# Substitutions in a minibinder against a Haematobacter DUF6950 protein

The starting design was an 89-residue minibinder that met its target, a DUF6950 domain-containing protein from Haematobacter, with two helices and a loop. All structures and outcomes here came from prediction, and no affinity was measured.

Target sequence: MRIVMEVMGRKWEWGVSDCTASACDVFLRLHGIDLMGRYRGAYSTARQALRIQGPDYAAFCHAQAVKHGLAAKDEAEPGDIGLVEGRYGLSLAIAVSPQVWTGKTEGGFATANAAVMTWGVPCRN

Starting design: SKEEMEEYLQFLRELLEQALGIPEEPNDEFINKQEVELDDKEKKAVRKDIDKLLAEVEKDPDVDVFALITKLVKKWNKVLKKKAAAANN

The two are predicted to dock like this:
């Protein structure tokens, strides 16, 4: 939980601590999986981010999750990553509980009570 | 440090208040569907439960904060679900 506070408490900066980068940084610190990779620092404006992600942000996020070995899930667990509905579109967020999602915003952080898509580290057998 | 703990407790309070629909300053950046609201008595009870959670986190830095949050949110989501069912009947 302190990792979430530290990452979400940073000043907003495109490509460093925006909604996507912040959720991915929490996920990296929790699971050791770097979902941002080469995209970190590769953009500094919303327009540049849109060029990288394309017109279907959900499809882009799903492709990145699968590429890194994550599984889509119906029910969230603490530390999972997912997409929530924001005022201006979908935002990436981290599950604190099955019904509490938190993500970085320009003014701080926000919470949502549900995600439209959820990904997590598959069970090891 | 004392300052880091106070920042952490304030972060947890804001997160929990947002999650349960009772923040002192509303944040509409994420869209949340909540069919009913807690009344003033229930909001006071939620804030009291939050205070207890924060006290426990302050006392024991090694406590499982995710488990505490899950339990608190599960309790009050059950209350909200029951209220929503009553409003629809």
């Amino acid at each position: 939980m302190r990792i979430v506070m530290e990452v979400m408490g940073r000043k907003w900066e495109w490509g460093v601590s925006d909604c996507t980068a912040s959720a991915c940084d929490v996920f990296l610190r929790l699971h050791g999986i770097d979902l941002m990779g080469r995209y970190r620092g590769a953009y500094s404006t919303a327009r540049q981010a849109l060029r990288i992600q394309g017109p279907d942000y959900a499809a882009f996020c799903h492709a990145q999750a699968v590429k890194h070995g994550l599984a889509a899930k119906d029910e969230a667990e603490p530390g999972d990553i997912g997409l929530v509905e924001g005022r201006y579109g979908l935002s990436l967020a981290i599950a604190v509980s099955p019904q509490v999602w938190t993500g970085k915003t320009e003014g701080g952080f926000a919470t949502a009570n549900a995600a439209v898509m959820t990904w997590g580290v598959p069970c090891r057998n | 440090s004392k300052e880091e703990m106070e920042e952490y407790l304030q972060f947890l309070r804001e997160l929990l208040e947002q999650a349960l629909g009772i923040p002192e300053e509303p944040n509409d950046e994420f869209i949340n569907k909540q069919e009913v609201e807690l009344d003033d008595k229930e909001k006071k009870a939620v804030r009291k439960d939050i205070d207890k959670l924060l006290a426990e986190v302050e006392k024991d830095p090694d406590v499982d904060v995710f488990a505490l949050i899950t339990k608190l949110v599960k309790k009050w989501n059950k209350v909200l679900k029951k209220k929503a069912a009553a409003a629809n009947n």

Binder helix 1 lay across target M1, V4, M5, V100, T102 and F109. The binder loop, around residues 27 to 33, paired its backbone with target E85 and R87 and rested F30 on the neighboring strands. Binder helix 3 ran from target M1 past V96 to Q99. Each trial modified the template, meaning the best design up to that point.

## Helix 3 and the loop

Trial 1 combined Q10N, E25D, L38F and N77F. Of the original residues, only N77 had a steady contact, a hydrogen bond to target Q99. Predicted binding was essentially unchanged, and the template was kept. F77 lay against target Q99 and N113, while the other three positions stayed out of contact. The hydrogen bond therefore seemed replaceable by packing.

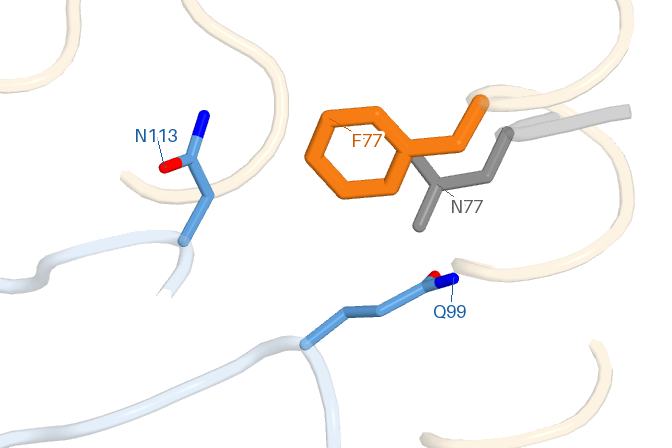
N77F beside target Q99 and N113, with the old side chain gray, the new one orange and target residues blue, as in all close-ups. Here and below, any dashes link polar atoms that lie close in one sampled model; the discussion ignores those that don't recur across predictions.

Trial 2 introduced E7K, F30Y, Q34R and T70D. F30 had sat among target V84, S91, G103 and A110 to A112; E7 had grazed target M5, T70 had grazed target V96 to P98, and Q34 had no steady partner. The set was predicted to strengthen binding and became the template. Y30 kept the ring contacts and added a hydrogen bond to the backbone of target G103. D70 settled against target S97, R34 brushed target N113, and K7 made no steady contact. Either Y30 or D70 could have helped, but this trial did not separate the substitutions.

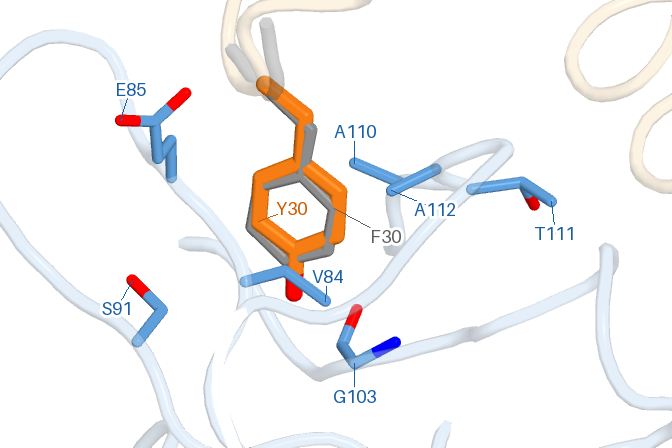
F30Y among target V84, E85, S91, G103 and A110 to A112.

Trial 3 paired D70T with N77Q, replacing residues that lay against target S97 and lightly touched target Q99, respectively. Predicted binding was reduced, so neither was kept. T70 only skimmed target V96 and S97, and Q77 remained marginal at Q99. The loosened contact at position 70 was the likelier cause, although it was not tested alone.

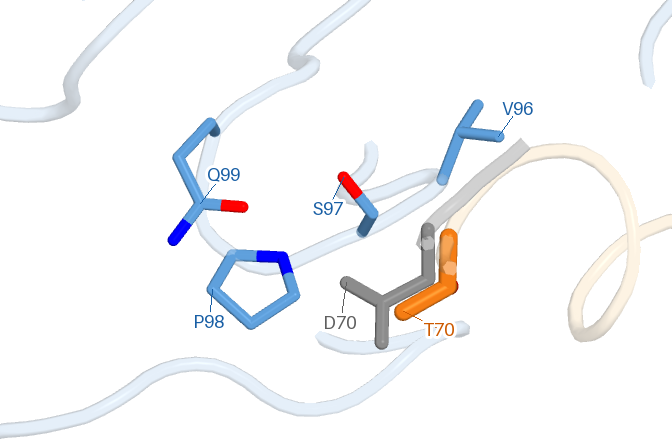
D70T near target V96, S97, P98 and Q99.

## Helix 1 and the target strands

Trial 4 made M5I, A19M, N32Q and K74R. A19 had rested on target V100, and N32 had lain against target A112 and N113, hydrogen bonding to the backbone of T111 and N113. Binder M5 and K74 had only grazed target R2 and Q99, respectively. The combination was predicted to weaken binding greatly and was discarded. M19 spread over target V100 and T111 to N113, whereas Q32 retained only the bond to T111; I5 and R74 made little or no contact. The methionine may have crowded the site used by residue 32, where the longer amide may also have fitted poorly.

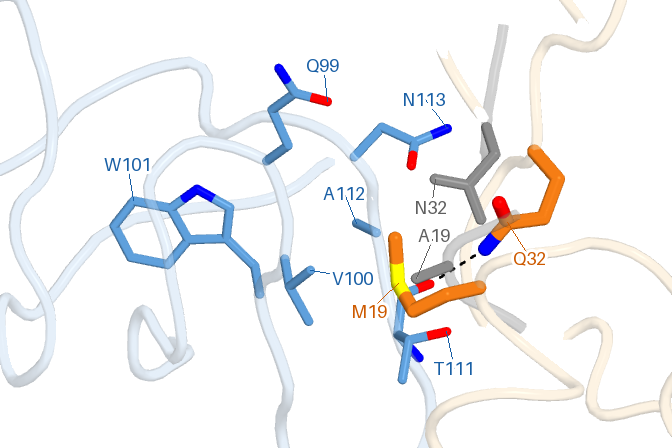
A19M and N32Q with target Q99 to W101 and T111 to N113.

Trial 5 tested L12Q and A19V, at positions touching target M1 and V100, respectively. Predicted binding stayed about level, and the template stood. Q12 still met target M1, and V19 extended its contacts to target T111 and N113. A modest increase in size at position 19 appeared to be tolerated.

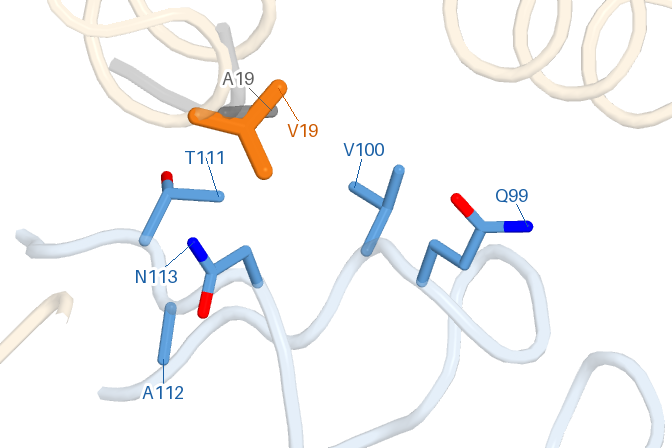
A19V with target Q99, V100 and T111 to N113.

Trial 6 combined L15Q and Q18M. L15 had contacted target M1, V100, T102 and F109, while Q18 had lain along target A110 and hydrogen bonded to T111. Predicted binding improved, and both substitutions entered the template. Q15 formed a hydrogen bond to target T102 while staying against F109, and M18 covered target F109 to T111. The exchange plausibly suited the surface, placing an amide by a threonine hydroxyl and a flexible nonpolar chain by an aromatic ring.

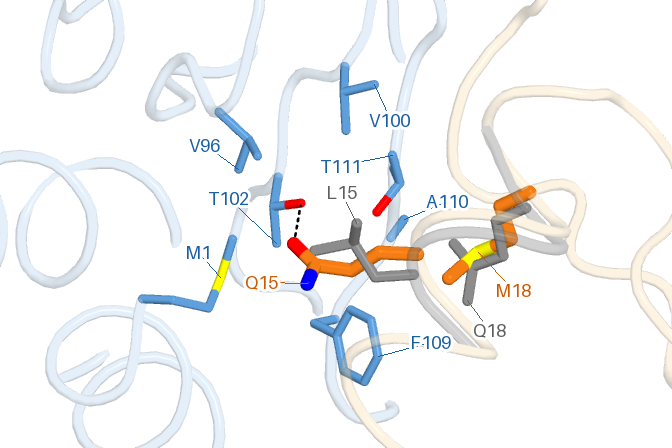
L15Q and Q18M with target M1, V96, V100, T102 and F109 to T111.

## The loop and the adjoining face of helix 1

Trial 7 made Y30A alone. The tyrosine had contacted target V84, G103 and A110 to A112 and hydrogen bonded to the G103 backbone. Predicted binding fell sharply, and the variant was dropped. No reliable bound arrangement emerged, suggesting that the ring anchored the loop in a space that a methyl group could not fill.

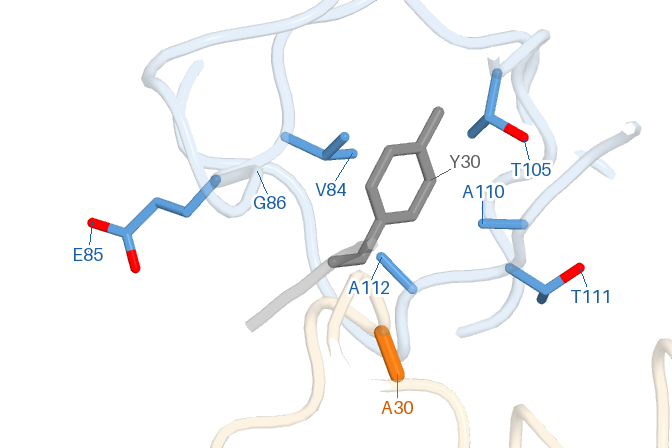
Y30A, overlaid on the template's pose, with target V84 to G86, T105 and A110 to A112.

Trial 8 paired A19P with I31L. A19 had touched target V100, and I31 had lain against target G86 with a backbone hydrogen bond to E85. The pair was predicted to weaken binding severely and was rejected. The binder could not be placed with confidence, leaving no new contacts to interpret. Proline lacks a backbone NH and may have distorted helix 1, though leucine could also have disturbed the loop's strand-like pairing.

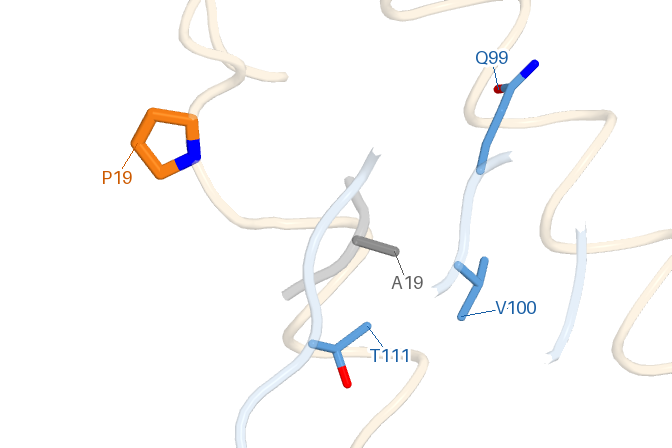
A19P, overlaid on the template's pose, with target Q99, V100 and T111.

Trial 9 introduced F11L, M18Y, Y30F and R34N. F11 had contacted target V4, M5 and F109, M18 had covered target F109 to T111, Y30 had occupied its site at target G103, and R34 had brushed target N113. Predicted binding was greatly reduced, and the template was retained. Again the model gave no dependable placement. A smaller residue at 11 or a rigid ring at 18 might have spoiled the fit around target F109, but no single cause could be assigned.

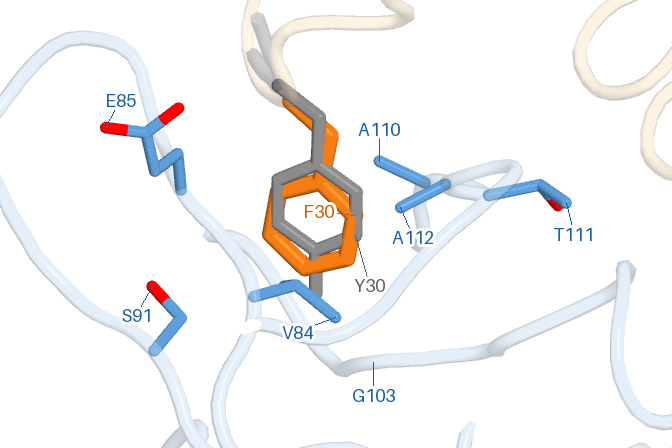
Y30F with target V84, E85, S91, G103 and A110 to A112.

Trial 10 isolated Y30F, removing the hydroxyl that bonded to the backbone of target G103. There was no appreciable change in predicted binding, and Y30 stayed in the template. F30 filled the same site and also touched target S91 and T105. The ring thus seemed to matter more than its hydroxyl, which pointed to other substitutions for the gain in trial 2 and the loss in trial 9.

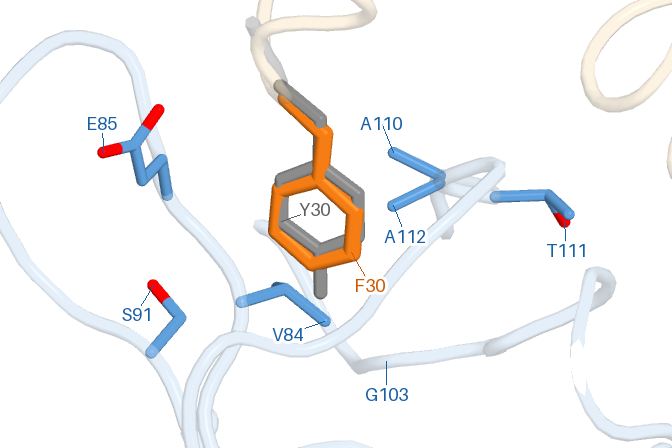
Y30F alone, with target V84, E85, S91, G103 and A110 to A112.

## Polar contacts across the interface

Trial 11 combined Q15N and N32R. Q15 had hydrogen bonded to target T102 and lain against T102 and F109, and N32 had bonded to the backbone of target T111 and N113. The pair was predicted to weaken binding and was not adopted. N15 bonded to target T102 and T111 and touched M1, but no longer lay against F109. R32 lost the bond to target N113, and binder Y30 lost its bond to target G103. A shorter reach at 15 or a poorer backbone match at 32 could each have contributed.

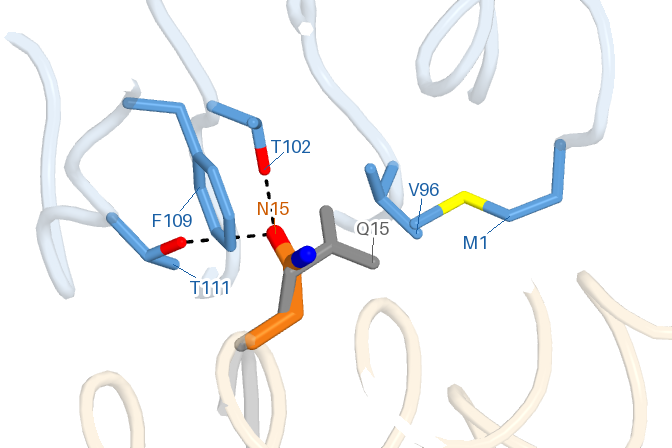
Q15N with target M1, V96, T102, F109 and T111.

Trial 12 made D28E and R34K. D28 had formed a salt bridge with target R87, and R34 had grazed target N113. Although both charges were preserved, predicted binding declined, and the template stood. E28 only skimmed target R87, K34 had no steady contact, and a salt bridge from binder K33 to target E85 disappeared. The extra methylene of glutamate may have misplaced the carboxylate.

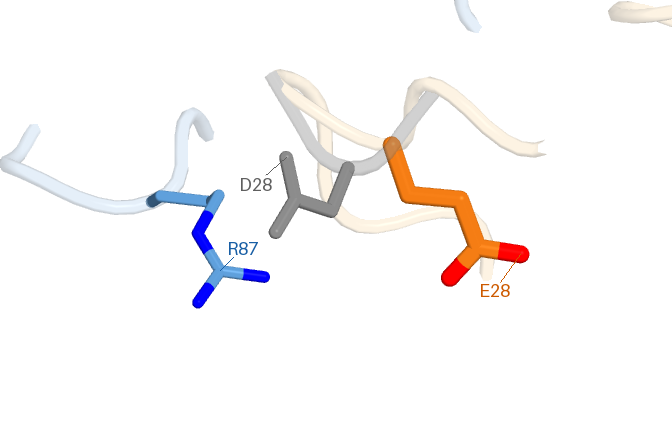
D28E beside target R87.

Trial 13 tested K33T, replacing the lysine that paired with target E85. Predicted binding was about the same, so the template was unchanged. T33 made only a glancing contact with target N113. This salt bridge seemed dispensable, making the lost pairing with target R87 a likelier explanation for trial 12.

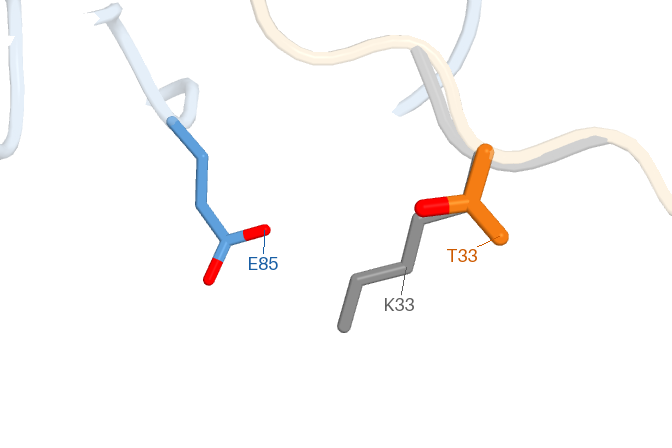
K33T beside target E85.

Trial 14 made N77E, where the asparagine had touched and hydrogen bonded to target Q99. The substitution was neutral for predicted binding and was not kept. E77 stayed against Q99 without the hydrogen bond, and binder D70 lost its contact with target S97. As in trial 1, the bond to Q99 appeared to contribute little, and the S97 contact did not seem essential in itself.

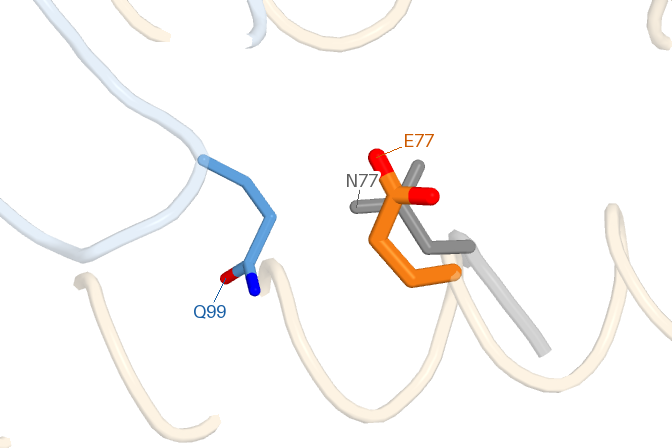
N77E beside target Q99.

## The surface around target M1 and its flanks

Trial 15 restored leucine with Q15L, replacing the glutamine that bonded to target T102 and touched F109. Predicted binding was reduced, and Q15 was retained. L15 contacted target V100, T102 and F109 but could not hydrogen bond through its side chain. This single reversal supported a role for Q15 in the gain of trial 6, probably because it combined a polar tip with enough length to lie against F109.

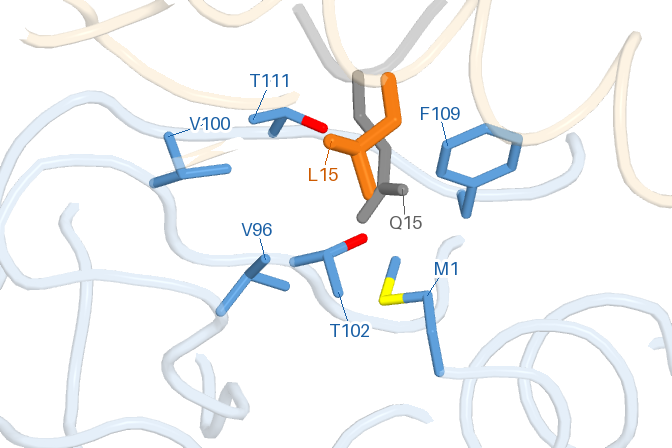
Q15L with target M1, V96, V100, T102, F109 and T111.

Trial 16 tested L12I, at a residue whose only partner was target M1. It was predicted to strengthen binding and was carried forward. I12 still touched M1, binder F11 and Q15 now did too, and Q15 also reached target T111. The branched side chain may have subtly reseated helix 1. The contacts explained this only partly, since F11 had also reached M1 in neutral trials.

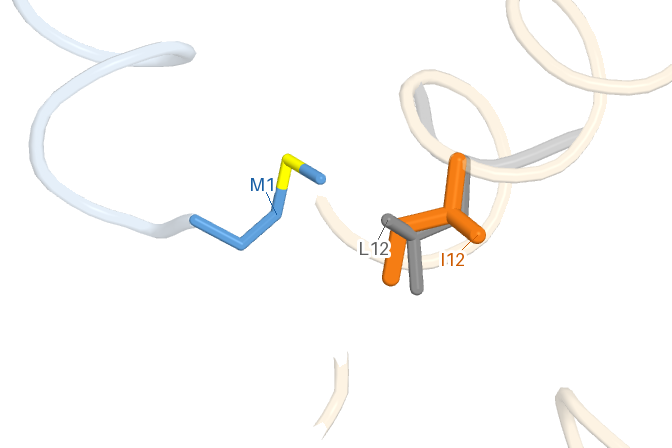
L12I beside target M1.

Trial 17 combined Y8M, Q15T, E29W and F66V. Y8 had covered target M1, R2 and M5, and Q15 had contacted target M1, F109 and T111 while bonding to T102. E29 had touched target T105 and paired with the R87 backbone, and F66 had spanned target M1, P78 and V96. A large loss of binding was predicted, and the set was discarded. M8 kept the same partners, and W29 kept its own and added target E106. However, T15 retained only target M1, V66 lost M1, and binder Y30 lost its hydrogen bond. The shortened side chains at 15 and 66 were the most plausible causes.

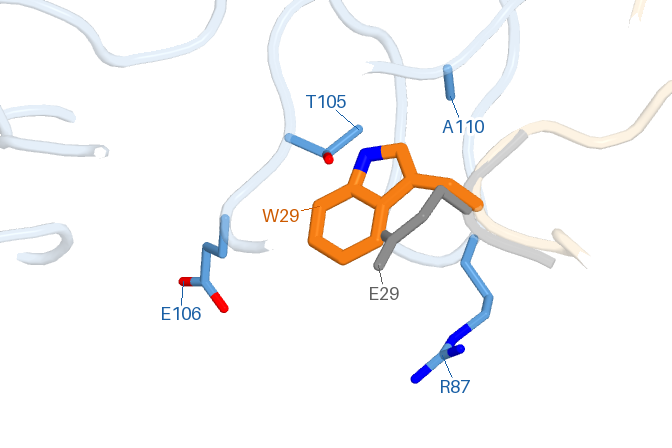
E29W with target R87, T105, E106 and A110.

Trial 18 paired D70Q with N77L, replacing the residues that met target S97 and Q99. Predicted binding dropped steeply, and neither was adopted. Q70 only brushed target S97 and P98, and L77 touched Q99 without a hydrogen bond. Farther away, binder Q15 lost target M1 and T111, and Y30 lost its bond to target G103. Because position 77 had tolerated other residues, D70Q was the stronger suspect, though the local changes did not explain the size of the loss.

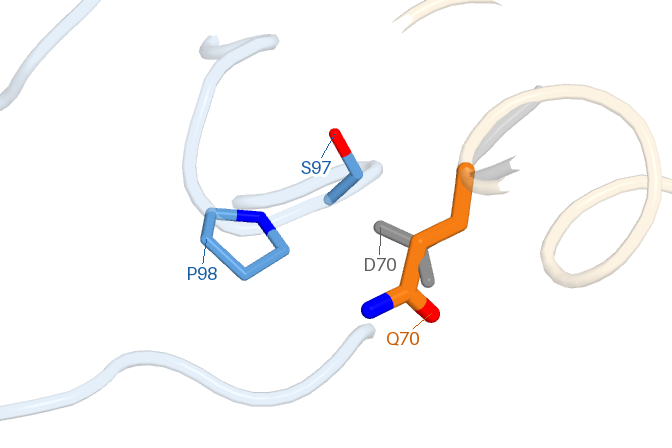
D70Q near target S97 and P98.

Trial 19 introduced E14M, I31M, F66S and D70F. E14 had touched target F109, I31 target E85 and G86, F66 target M1, P78 and V96, and D70 target S97. The combination was predicted to weaken binding greatly, and the template remained. M14 still met F109, and M31 kept the backbone bond to E85 while lying against target E85 and R87. S66 touched P78 and bonded to the V96 backbone but lost M1, and F70 shifted to target P98. Losing the ring at 66 and the aspartate at 70 may have unseated helix 3, although neither was isolated.

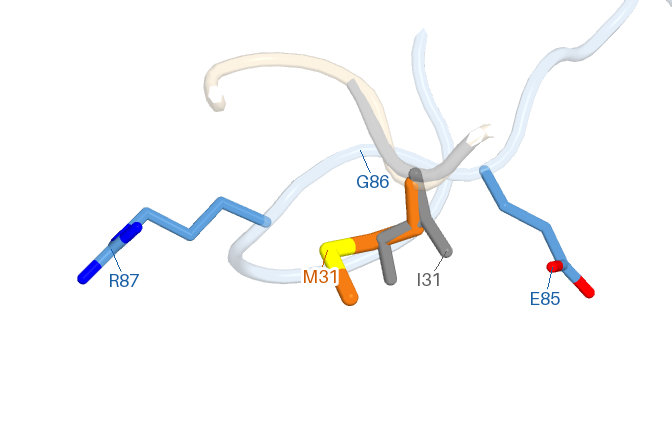
I31M with target E85, G86 and R87.

## The resulting interface

The best design was the one from trial 16, carrying E7K, L12I, L15Q, Q18M, F30Y, Q34R and T70D. Its interface was modelled with confidence, and its predicted binding was much stronger than that of the starting design.

Final design: SKEEMEKYLQFIREQLEMALGIPEEPNDEYINKREVELDDKEKKAVRKDIDKLLAEVEKDPDVDVFALIDKLVKKWNKVLKKKAAAANN

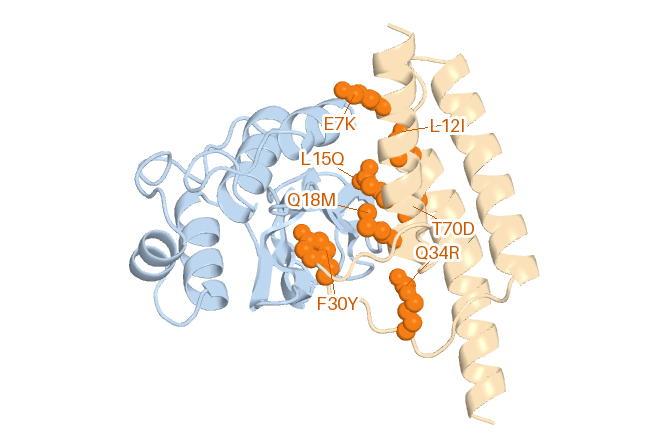
The final complex, with the target pale blue, the binder pale orange and side chains that differ from the start shown as orange spheres.

The predictions favored an aromatic ring, tyrosine or phenylalanine, at binder position 30 to fill the site between target V84, G103 and A110 to A112. On helix 1 they favored glutamine at 15, reaching both target T102 and F109, and isoleucine over leucine at 12, against target M1. These preferences rested on single substitutions.

Evidence from combined substitutions pointed to large hydrophobic residues at binder 11, 18 and 66 (phenylalanine, methionine and phenylalanine) over the target M1 and F109 surface, and a small residue at 19, by target V100. It also favored short polar side chains: binder D28 facing target R87, N32 along the backbone of target T111 to N113, and D70 beside target S97. Binder positions 33 and 77 were more permissive.

The predictions argued most clearly against removing the ring at 30 or placing leucine at 15. Less certainly, they disfavored proline or methionine at 19, smaller residues at 15 or 66, longer ones at 28 or 32, and replacing the aspartate at 70.